# SgcJ/EcaC family oxidoreductase and a nanobody: questions at the interface

The target is an SgcJ/EcaC family oxidoreductase from Pseudonocardia sp.: MTHPRAAKDADVDEIRRIVADIETGFNTKDGELTVRHFAEDGWSIGVTGVRVAGREALLDAHRTALAGPLRDQYARYRVGEIAFLRPDVAIAQKYAFATDPQGRPIELDHTMIALYVLVKDGGRWQVAARQNTMAPR

The starting binder is a nanobody, each chain here being numbered sequentially: QVQLVEYGGGSVQAGGYLRLSCVASGSFLTSSAVGWYRQAPGKERELVASINFSGSTRYADSVKGRFTISRDNAKNTVYLQMNSLKPEDTAVYYCAAADPDDPEYIYWGQGTQVTVSS

Modelled complex:
Amino acid sequence: MTHPRAAKDADVDEIRRIVADIETGFNTKDGELTVRHFAEDGWSIGVTGVRVAGREALLDAHRTALAGPLRDQYARYRVGEIAFLRPDVAIAQKYAFATDPQGRPIELDHTMIALYVLVKDGGRWQVAARQNTMAPR
Amino acid sequence: QVQLVEYGGGSVQAGGYLRLSCVASGSFLTSSAVGWYRQAPGKERELVASINFSGSTRYADSVKGRFTISRDNAKNTVYLQMNSLKPEDTAVYYCAAADPDDPEYIYWGQGTQVTVSS
């Protein structure tokens, strides 16, 4: 798998910003921010295999979760490998673990892993798909 | 896949008490934020109580001091103790859980009816 170095630098920065915006949205309970970078027809699959398709449906799901069970839950994200399958198609790993409201880890948690599939369209990277996995401890 | 099942609903007179249980297959609830919701006829579903991963709780103003949410990780179960019940607490009660550490989905149980007679 190869990717040009020049595209890598700028594209890596943008992909990292996308994940950072999702983290900020999660921690500030801003559902719009958590879906802002999803493609209109993008989808996500949660840890139990439930698929939510379309940015509007994701927005509804995220707002409900962030106003409900996730209202007082916080996290820090760490971007792992970013691989470019083509100049305009990338996959990225993201690790998430729980924190207190000040960002201090509550416990070391390497069990929540997300795979992002991203596509650059019209000069902008978007999340085309996300899959969450919760590995057993 | 995760299945959430509510137990403990029923009919009780005003001033009474009930304890609801939410049980999940596997260990999903031990790593999740969990909420109890209720829906009365003709009303929207509302959050009643929630408990996050670290054990912090939140309650709707209408139930503070009367309801207590708690978690038993050994039994993979979340409880809602409902004391001093009122007719306005009559509703279908749902357990809900969300993917931990990422904003994705609420996974809903099928609901259990609570009816409080005056």
């Amino acid at each position: 798998m190869t990717h040009p170095r020049a595209a890598k630098d700028a594209d890596v920065d943008e992909i990292r910003r996308i994940v950072a915006d999702i983290e900020t949205g999660f921690n500030t309970k801003d559902g719009e921010l958590t879906v802002r970078h999803f493609a209109e027809d993008g989808w996500s699959i949660g840890v139990t295999g439930v698929r939510v398709a379309g940015r509007e449906a994701l927005l509804d799901a995220h707002r409900t979760a962030l106003a409900g069970p996730l209202r007082d839950q916080y996290a820090r994200y760490r971007v792992g490998e970013i691989a470019f399958l083509r100049p305009d198609v990338a996959i990225a790993q993201k690790y998430a673990f729980a924190t207190d409201p000040q960002g201090r880890p509550i416990e070391l948690d390497h069990t929540m892993i997300a795979l992002y599939v991203l596509v650059k369209d019209g000069g902008r990277w978007q999340v085309a798909a996300r899959q969450n996995t919760m590995a057993p401890r | 896949q995760v299945q959430l099942v509510e137990y403990g609903g029923g009919s009780v007179q005003a001033g009474g008490y009930l304890r609801l249980s939410c049980v999940a297959s596997g260990s999903f609830l031990t790593s999740s934020a969990v909420g109890w919701y209720r829906q009365a006829p003709g009303k929207e579903r509302e959050l009643v109580a929630s408990i996050n991963f670290s054990g912090s709780t939140r309650y709707a103003d209408s139930v503070k001091g009367r309801f207590t949410i708690s978690r038993d990780n050994a039994k993979n179960t979340v409880y809602l103790q409902m004391n001093s019940l009122k007719p306005e607490d009559t509703a279908v009660y749902y357990c809900a859980a969300a993917d931990p550490d990422d904003p994705e989905y609420i996974y809903w149980g099928q609901g259990t009816q609570v009816t409080v007679s005056s």

Every structure and every binding effect described here is the output of a prediction model; none was measured in a laboratory.

## The CDR3 tip

Q: Does the p.Asp101Leu/p.Glu104Pro mutant weaken or strengthen the association of the starting nanobody with the target?

A: It strengthens it by a large margin, in the model's prediction, and becomes the incumbent with both mutations. Asp101, in CDR3, hydrogen-bonds target Gln73; Leu101 instead lies against Ala75, Ala96, Phe97, Ala98 and Met112 as well as Gln73. Glu104 gives up a hydrogen bond to Ser44 and a salt bridge with Arg130, while Pro104 contacts His62, Ala65, Leu66 and Leu70. The added nonpolar contact probably outweighs the lost polar bonds, though the pair cannot be split.

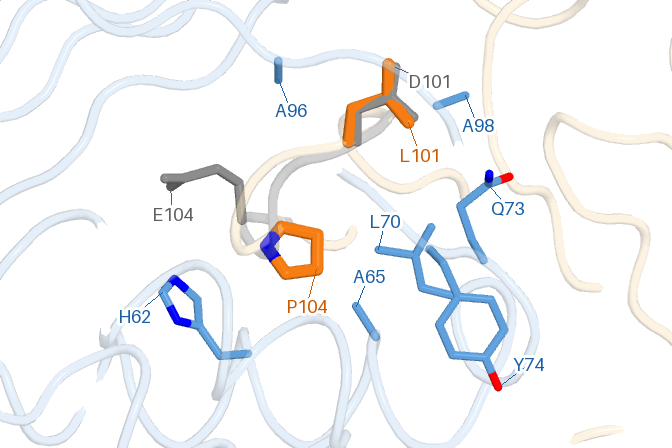
Close-up of p.Asp101Leu/p.Glu104Pro, with old side chains gray, new ones orange and target residues, including His62, Leu70, Gln73 and Ala98, blue. In every panel, a dashed line is a polar contact in that particular model; the text follows the consensus of the predictions, so the two can differ.

Q: Would the p.Asn52Thr/p.Leu101Asp/p.Pro104Asp mutant be preferred over the incumbent for engaging the target?

A: No, the incumbent is predicted to bind better, and it stays. Asp101 keeps a backbone hydrogen bond to target Tyr77 but touches only Ala96 and Met112, a likely poor setting for a charge. In CDR2, Thr52 loses the side-chain bond that Asn52 makes to the backbone of Asp72. Asp104, by contrast, gains hydrogen bonds to Ser44, His62 and Asn132 and a salt bridge with Arg130. The trio's result does not say what each mutation does alone.

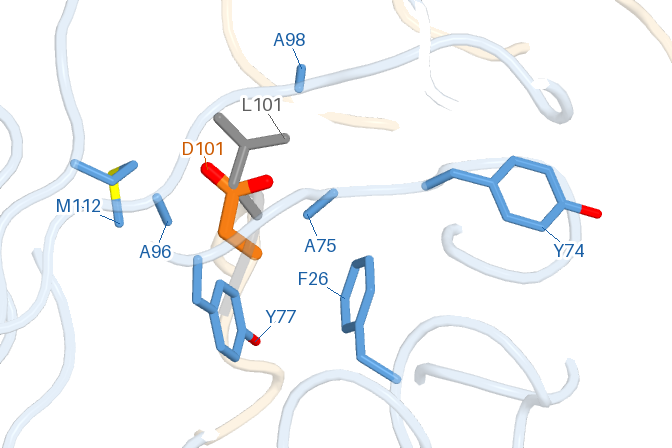
Close-up of p.Leu101Asp, with target residues including Tyr77, Ala96, Ala98 and Met112.

Q: Is the p.Tyr105Asn mutant predicted to bind the target more strongly?

A: No, it appears comparable, so the incumbent keeps Tyr105. Either side chain, late in CDR3, rests on target Val52. Around it, Pro103 gains Leu66, while Pro104 loses His62 and Ile106 loses Ala65. With so little changed, this spot seems tolerant of a smaller, more polar residue.

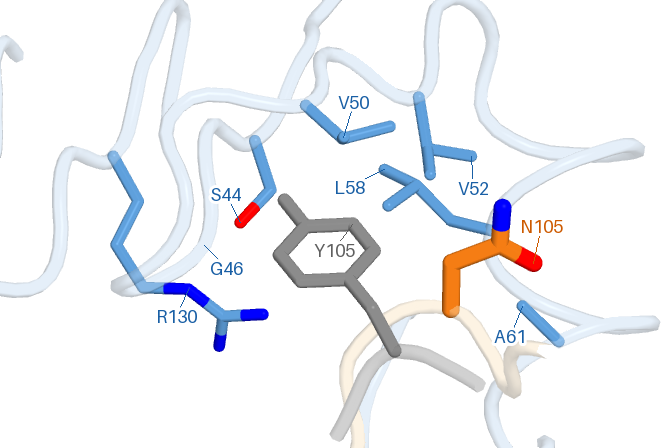
Close-up of p.Tyr105Asn, with target residues including Val50, Val52 and Arg130.

## CDR1 and the acidic residues of CDR3

Q: If you have time, could you check for me whether p.Phe28Leu/p.Gly35Phe gives the target a stronger partner than the incumbent?

A: No, the prediction is a much weaker one, and the incumbent is unchanged. Both positions are in CDR1. Phe28 touches target Val47 and Thr48; Leu28 keeps only Thr48. Gly35 sits lightly by Pro69, and Phe35 presses on it. Elsewhere, Asn52 loses its bond to the backbone of Asp72, Phe53 loses His110 and framework Leu47 loses Gly68. Phe35's bulk may disturb these neighbors, but the mutations come together.

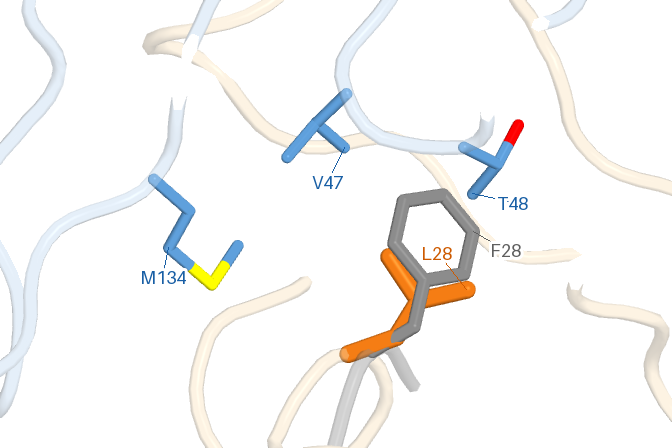
Close-up of p.Phe28Leu, with target residues Val47, Thr48 and Met134.

Q: Does the p.Phe53Val/p.Asp99Asn/p.Asp102His mutant weaken or strengthen the association of the binder with the target?

A: It is predicted to weaken it greatly, so none of the three is kept. In CDR3, Asp102 hydrogen-bonds target Tyr77 and forms salt bridges with Lys94 and Arg130; His102 retains only contact with Met112 and Asn132. Asp99 bonds to the backbone of Val47 and to Asn132, whereas Asn99 makes only slight contact. Val53, in CDR2, keeps its backbone bond to Gln73 but loses His110. Losing negative charge beside basic residues is a plausible cause, not an isolated one.

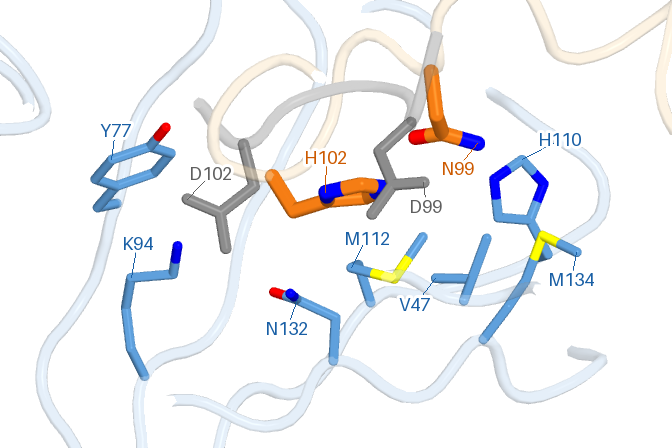
Close-up of p.Asp102His and p.Asp99Asn, with target residues including Val47, Lys94, Met112 and Asn132.

Q: Would the p.Pro104Asp mutant be preferred over the incumbent for engaging the target?

A: Yes, it is predicted to bind better, and Asp104 joins the incumbent. Pro104 lies on target His62, Ala65, Leu66 and Leu70. Asp104 instead hydrogen-bonds Ser44, His62 and Asn132, contacts Gly46 and Leu58, and pairs with Arg130. The binder also shifts: Val2 and Phe28 lose contacts, while Ser31 bonds Asp109 and Asp99 bonds His110. The opposite charge of Arg130 probably favors Asp104. Since this mutation was also in the weaker trio with Asn52Thr and Leu101Asp, those companions are the likelier source of that loss.

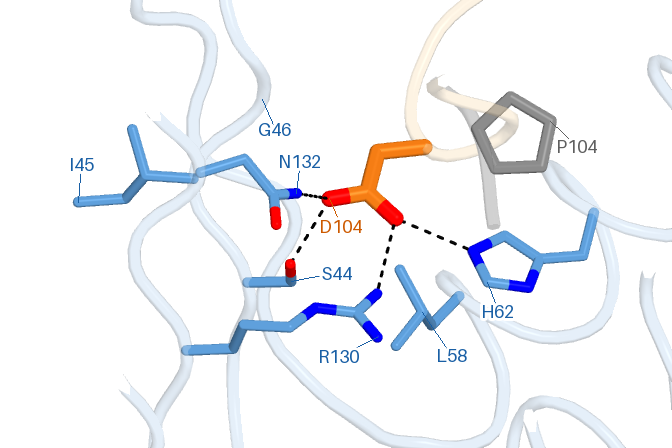
Close-up of p.Pro104Asp, with target residues including Ser44, His62, Arg130 and Asn132.

Q: Is the p.Phe53Trp/p.Asp104Phe mutant predicted to bind the target more strongly?

A: No, it appears to bind far more weakly, and the incumbent holds. Phe104 lies against target Ser44, Ile45, Gly46, Val50 and Val52 and makes a backbone bond with His62, but the side-chain bonds and the Arg130 salt bridge are gone. In CDR2, Trp53 loses Glu107 while touching Gln73, Ala98 and Leu108. Nonpolar contact probably cannot repay the lost charge pairing, though Trp53 may contribute.

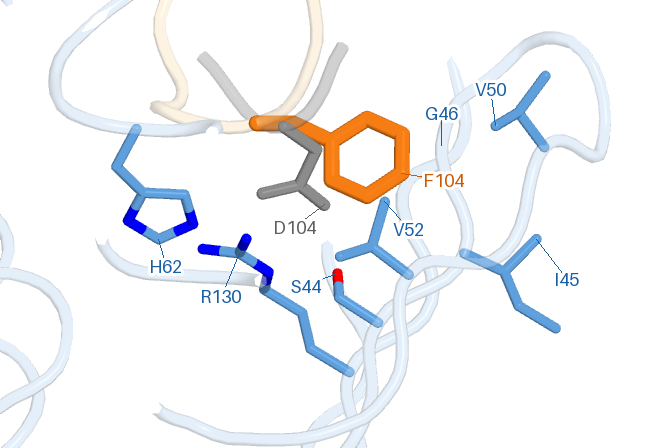
Close-up of p.Asp104Phe, with target residues including Ser44, Val50, His62 and Arg130.

## The loop edges and CDR2

Q: If you have time, could you check for me whether p.Phe28Thr/p.Tyr105Phe/p.Ile106Gln gives the target a stronger partner than the incumbent?

A: No, a weaker one is predicted, and the incumbent stands. Thr28 loses the slight contact Phe28 has with target Thr48. Phe105 rests on Val50, as Tyr105 does. Gln106 keeps Thr64 and Ala65 and adds Pro69, yet places a polar side chain where a nonpolar one sat, which may cost something. Asn52 and Arg58 also lose contacts with Asp72. No single mutation can be blamed.

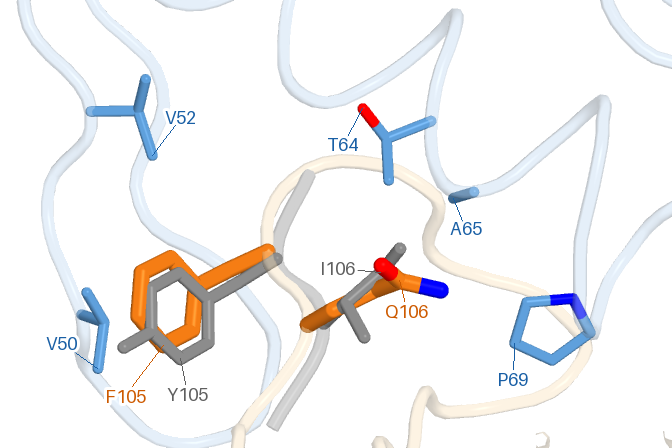
Close-up of p.Ile106Gln and p.Tyr105Phe, with target residues including Val50, Thr64, Ala65 and Pro69.

Q: Does the p.Gly35Leu/p.Asp99Glu/p.Tyr105Ser mutant weaken or strengthen the association of the binder with the target?

A: It weakens it greatly, by prediction, and the incumbent is retained. Leu35 presses on target Gly68 and Pro69, where Gly35 barely reaches. Glu99 keeps Val47 but loses its contact and hydrogen bond with His110. Ser105 swaps Val50 for a backbone bond to Thr48. Bonds from Ser31 to Asp109 and from Asn52 to the backbone of Asp72 also vanish. Added size at 35 and 99 may be responsible, but the trio does not separate them.

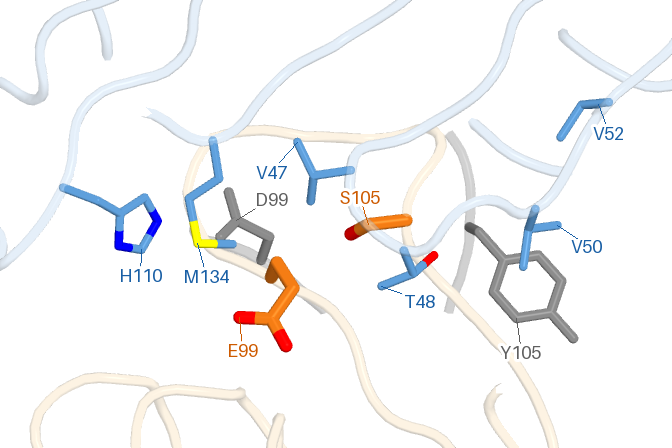
Close-up of p.Asp99Glu and p.Tyr105Ser, with target residues including Val47, Thr48, Val50 and His110.

Q: Would the p.Ala33Gly/p.Arg58Ser/p.Pro100Ala mutant be preferred over the incumbent for engaging the target?

A: Yes, it is predicted to bind better, and all three mutations enter the incumbent. In CDR2, Arg58 pairs with target Asp72 but sits near Arg71, another positive charge. Ser58 still contacts Arg71 and hydrogen-bonds Asp72, so relief of that repulsion is one plausible benefit. Gly33, in CDR1, only grazes Pro69 and Leu70, while Ala100, in CDR3, keeps Gln73 and Leu108. The gain belongs to the set.

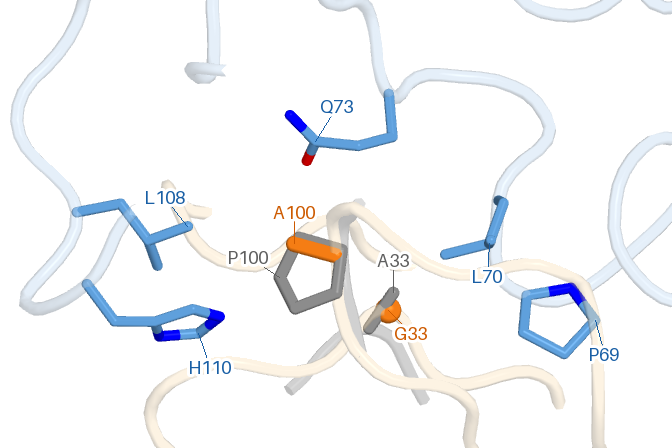
Close-up of p.Pro100Ala and p.Ala33Gly, with target residues including Pro69, Leu70, Gln73 and Leu108.

Q: Is the p.Ser56Gln/p.Leu101Phe/p.Pro103Leu mutant predicted to bind the target more strongly?

A: No, it appears to bind more weakly, leaving the incumbent in place. Phe101 gains target Ala96, Phe97 and His110 but loses Leu108. Leu103 keeps Phe26, His62 and Leu66 and adds Thr34; Gln56, like Ser56, barely meets Asp72. Nearby, Asp102 loses Met112 and its bond to Asn132. The larger side chains may unsettle Asp102, but the contacts leave the cause open.

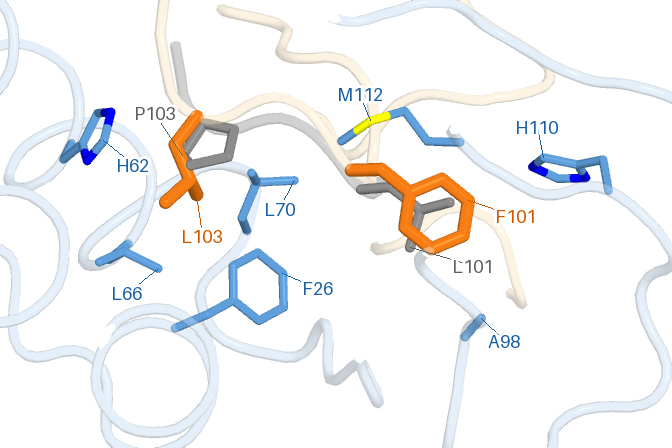
Close-up of p.Leu101Phe and p.Pro103Leu, with target residues including Phe26, His62, Ala98 and His110.

Q: If you have time, could you check for me whether p.Thr30Val/p.Val34Ala/p.Phe53Val gives the target a stronger partner than the incumbent?

A: No, an equivalent one is predicted, and the incumbent does not change. In CDR1, Val30 loses a faint touch on target Asp109, and Ala34 grazes Pro69 just as Val34 does. In CDR2, Val53 keeps Leu108 but loses Gln73, Ala98, Ile106 and Glu107. The contacts do not explain why so large a loss at 53 costs nothing overall.

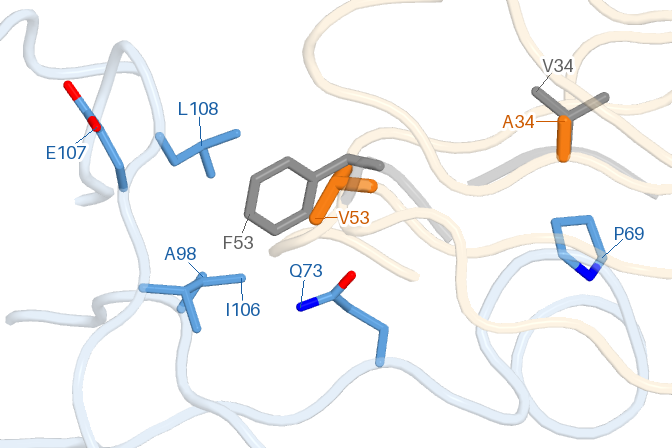
Close-up of p.Phe53Val and p.Val34Ala, with target residues including Pro69, Gln73, Glu107 and Leu108.

## Around the target's Pro69 and Arg71

Q: Does the p.Ala96Arg mutant weaken or strengthen the association of the binder with the target?

A: It is predicted to weaken it greatly, so Ala96 remains in the incumbent. Ala96, at the start of CDR3, just reaches target Pro69. Arg96 makes only slight contact with Thr64 and Pro69, and Asp102 loses Met112, although Asn52 gains Gln73. A long, charged side chain with no acidic partner among its contacts is probably a burden here.

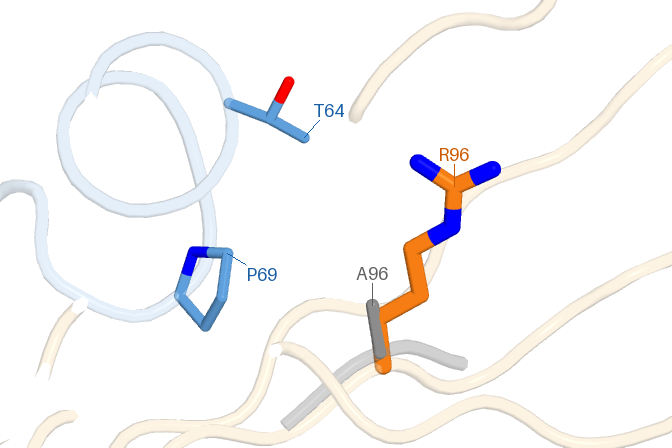
Close-up of p.Ala96Arg, with target residues Thr64 and Pro69.

Q: Would the p.Asn52Tyr/p.Asp104Asn/p.Ile106Trp mutant be preferred over the incumbent for engaging the target?

A: No, the incumbent is predicted to bind far better. Asn104 still hydrogen-bonds target Ser44, His62 and Arg130, but without a negative charge it has no salt bridge, a likely part of the loss. Tyr52 touches Pro69, Asp72 and Gln73 yet lacks the bond to the backbone of Asp72. Trp106 trades Ala61 for Pro69. Tyr37, Leu47 and Ser50 each lose a contact too, so the shares are unclear.

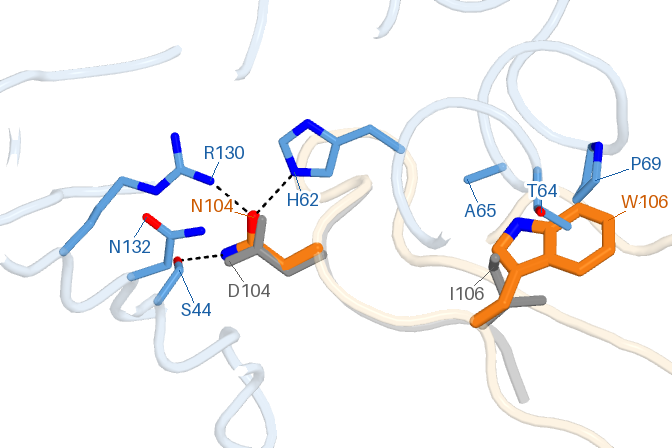
Close-up of p.Asp104Asn and p.Ile106Trp, with target residues including Ser44, His62, Pro69 and Arg130.

Q: Is the p.Ser50Asp mutant predicted to bind the target more strongly?

A: No, it appears comparable, and Ser50 stays in the incumbent. Asp50, in CDR2, adds a salt bridge with target Arg71. Asn52 and Ser56 hydrogen-bond Asp72, while Ser58 moves its own bond from Asp72 to Arg71. The new charge pairing suits Arg71, but the contacts do not show why it brings no net gain.

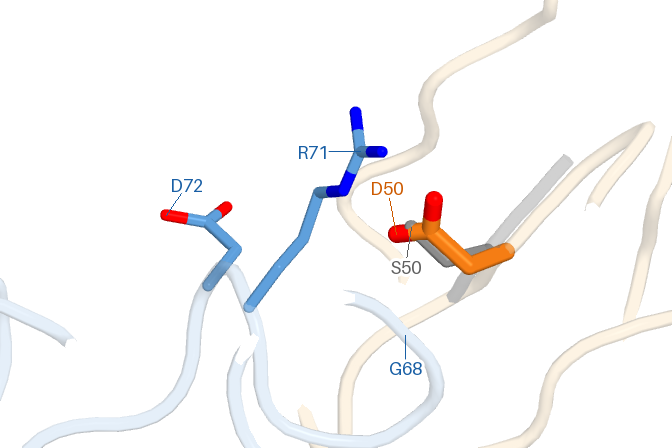
Close-up of p.Ser50Asp, with target residues Gly68, Arg71 and Asp72.

Q: If you have time, could you check for me whether p.Gly33Asn/p.Pro103Gly gives the target a stronger partner than the incumbent?

A: No, a weaker one is predicted, and neither mutation is adopted. Asn33 gains hydrogen bonds to target Gln73 and the backbone of Pro69. Gly103, however, has no side chain to fill the place where Pro103 meets Phe26, His62 and Leu66, and that loss probably matters more. Asn52 and Ser58 also lose contacts with Asp72.

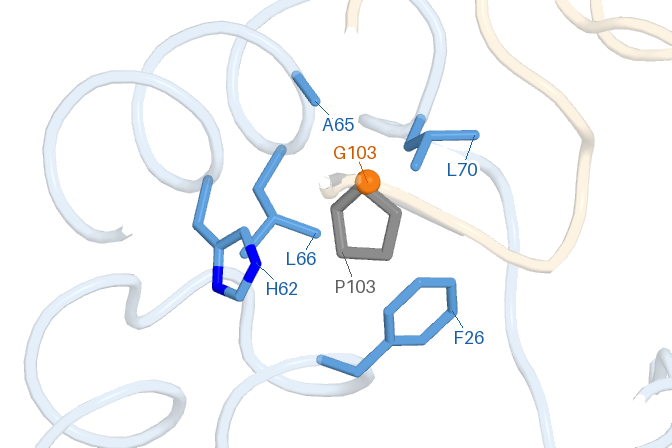
Close-up of p.Pro103Gly, with target residues including Phe26, His62, Ala65 and Leu66.

## The assembled interface

Q: Which design is the overall best?

A: The incumbent after the last mutant, predicted to bind far better than the start. It carries p.Ala33Gly/p.Arg58Ser/p.Pro100Ala/p.Asp101Leu/p.Glu104Asp, position 104 having passed through Pro: QVQLVEYGGGSVQAGGYLRLSCVASGSFLTSSGVGWYRQAPGKERELVASINFSGSTSYADSVKGRFTISRDNAKNTVYLQMNSLKPEDTAVYYCAAADALDPDYIYWGQGTQVTVSS

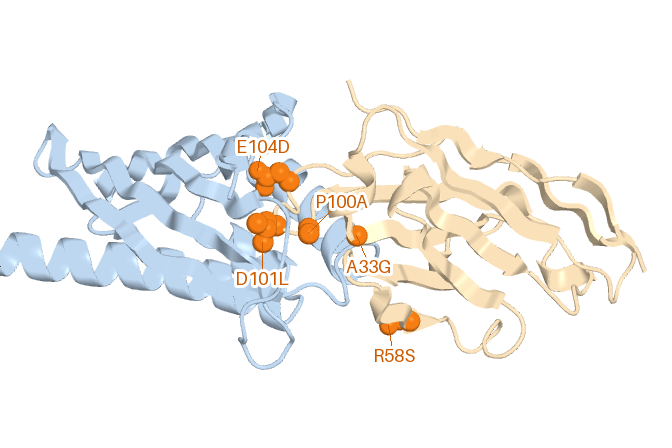
The whole final complex, with the target pale blue, the binder pale orange and the side chains that differ from the start as orange spheres.

## What this target wants from a binder

Q: Which binder positions carry the interface, and what does each need?

A: The predictions favor a CDR3 that mixes acidic and nonpolar side chains. Position 104 has the clearest lesson: Asp, facing target Arg130, His62 and Ser44, beats Pro directly, and Phe and Asn appear only in much weaker sets. Asp is also favored at 99 and 102, though their replacements were never tested alone. Leu suits 101, beside Ala98 and Met112, and Pro suits 103, beside Phe26 and Leu66; both lessons rest on combined mutations. In CDR2, Asn52 suits the backbone of Asp72, and Ser58 seems to sit well between Arg71 and Asp72.

Q: What is best avoided, and where is there freedom?

A: The predictions disfavor Arg at 96, tested alone. They also count against bulk at 35, where Phe and Leu each came with other mutations. Position 105 accepts Asn and position 50 accepts Asp without clear change. Val at 53 is tolerated in one set, so that position's large contact area may matter less than it looks. More contact alone is no guarantee of stronger predicted binding.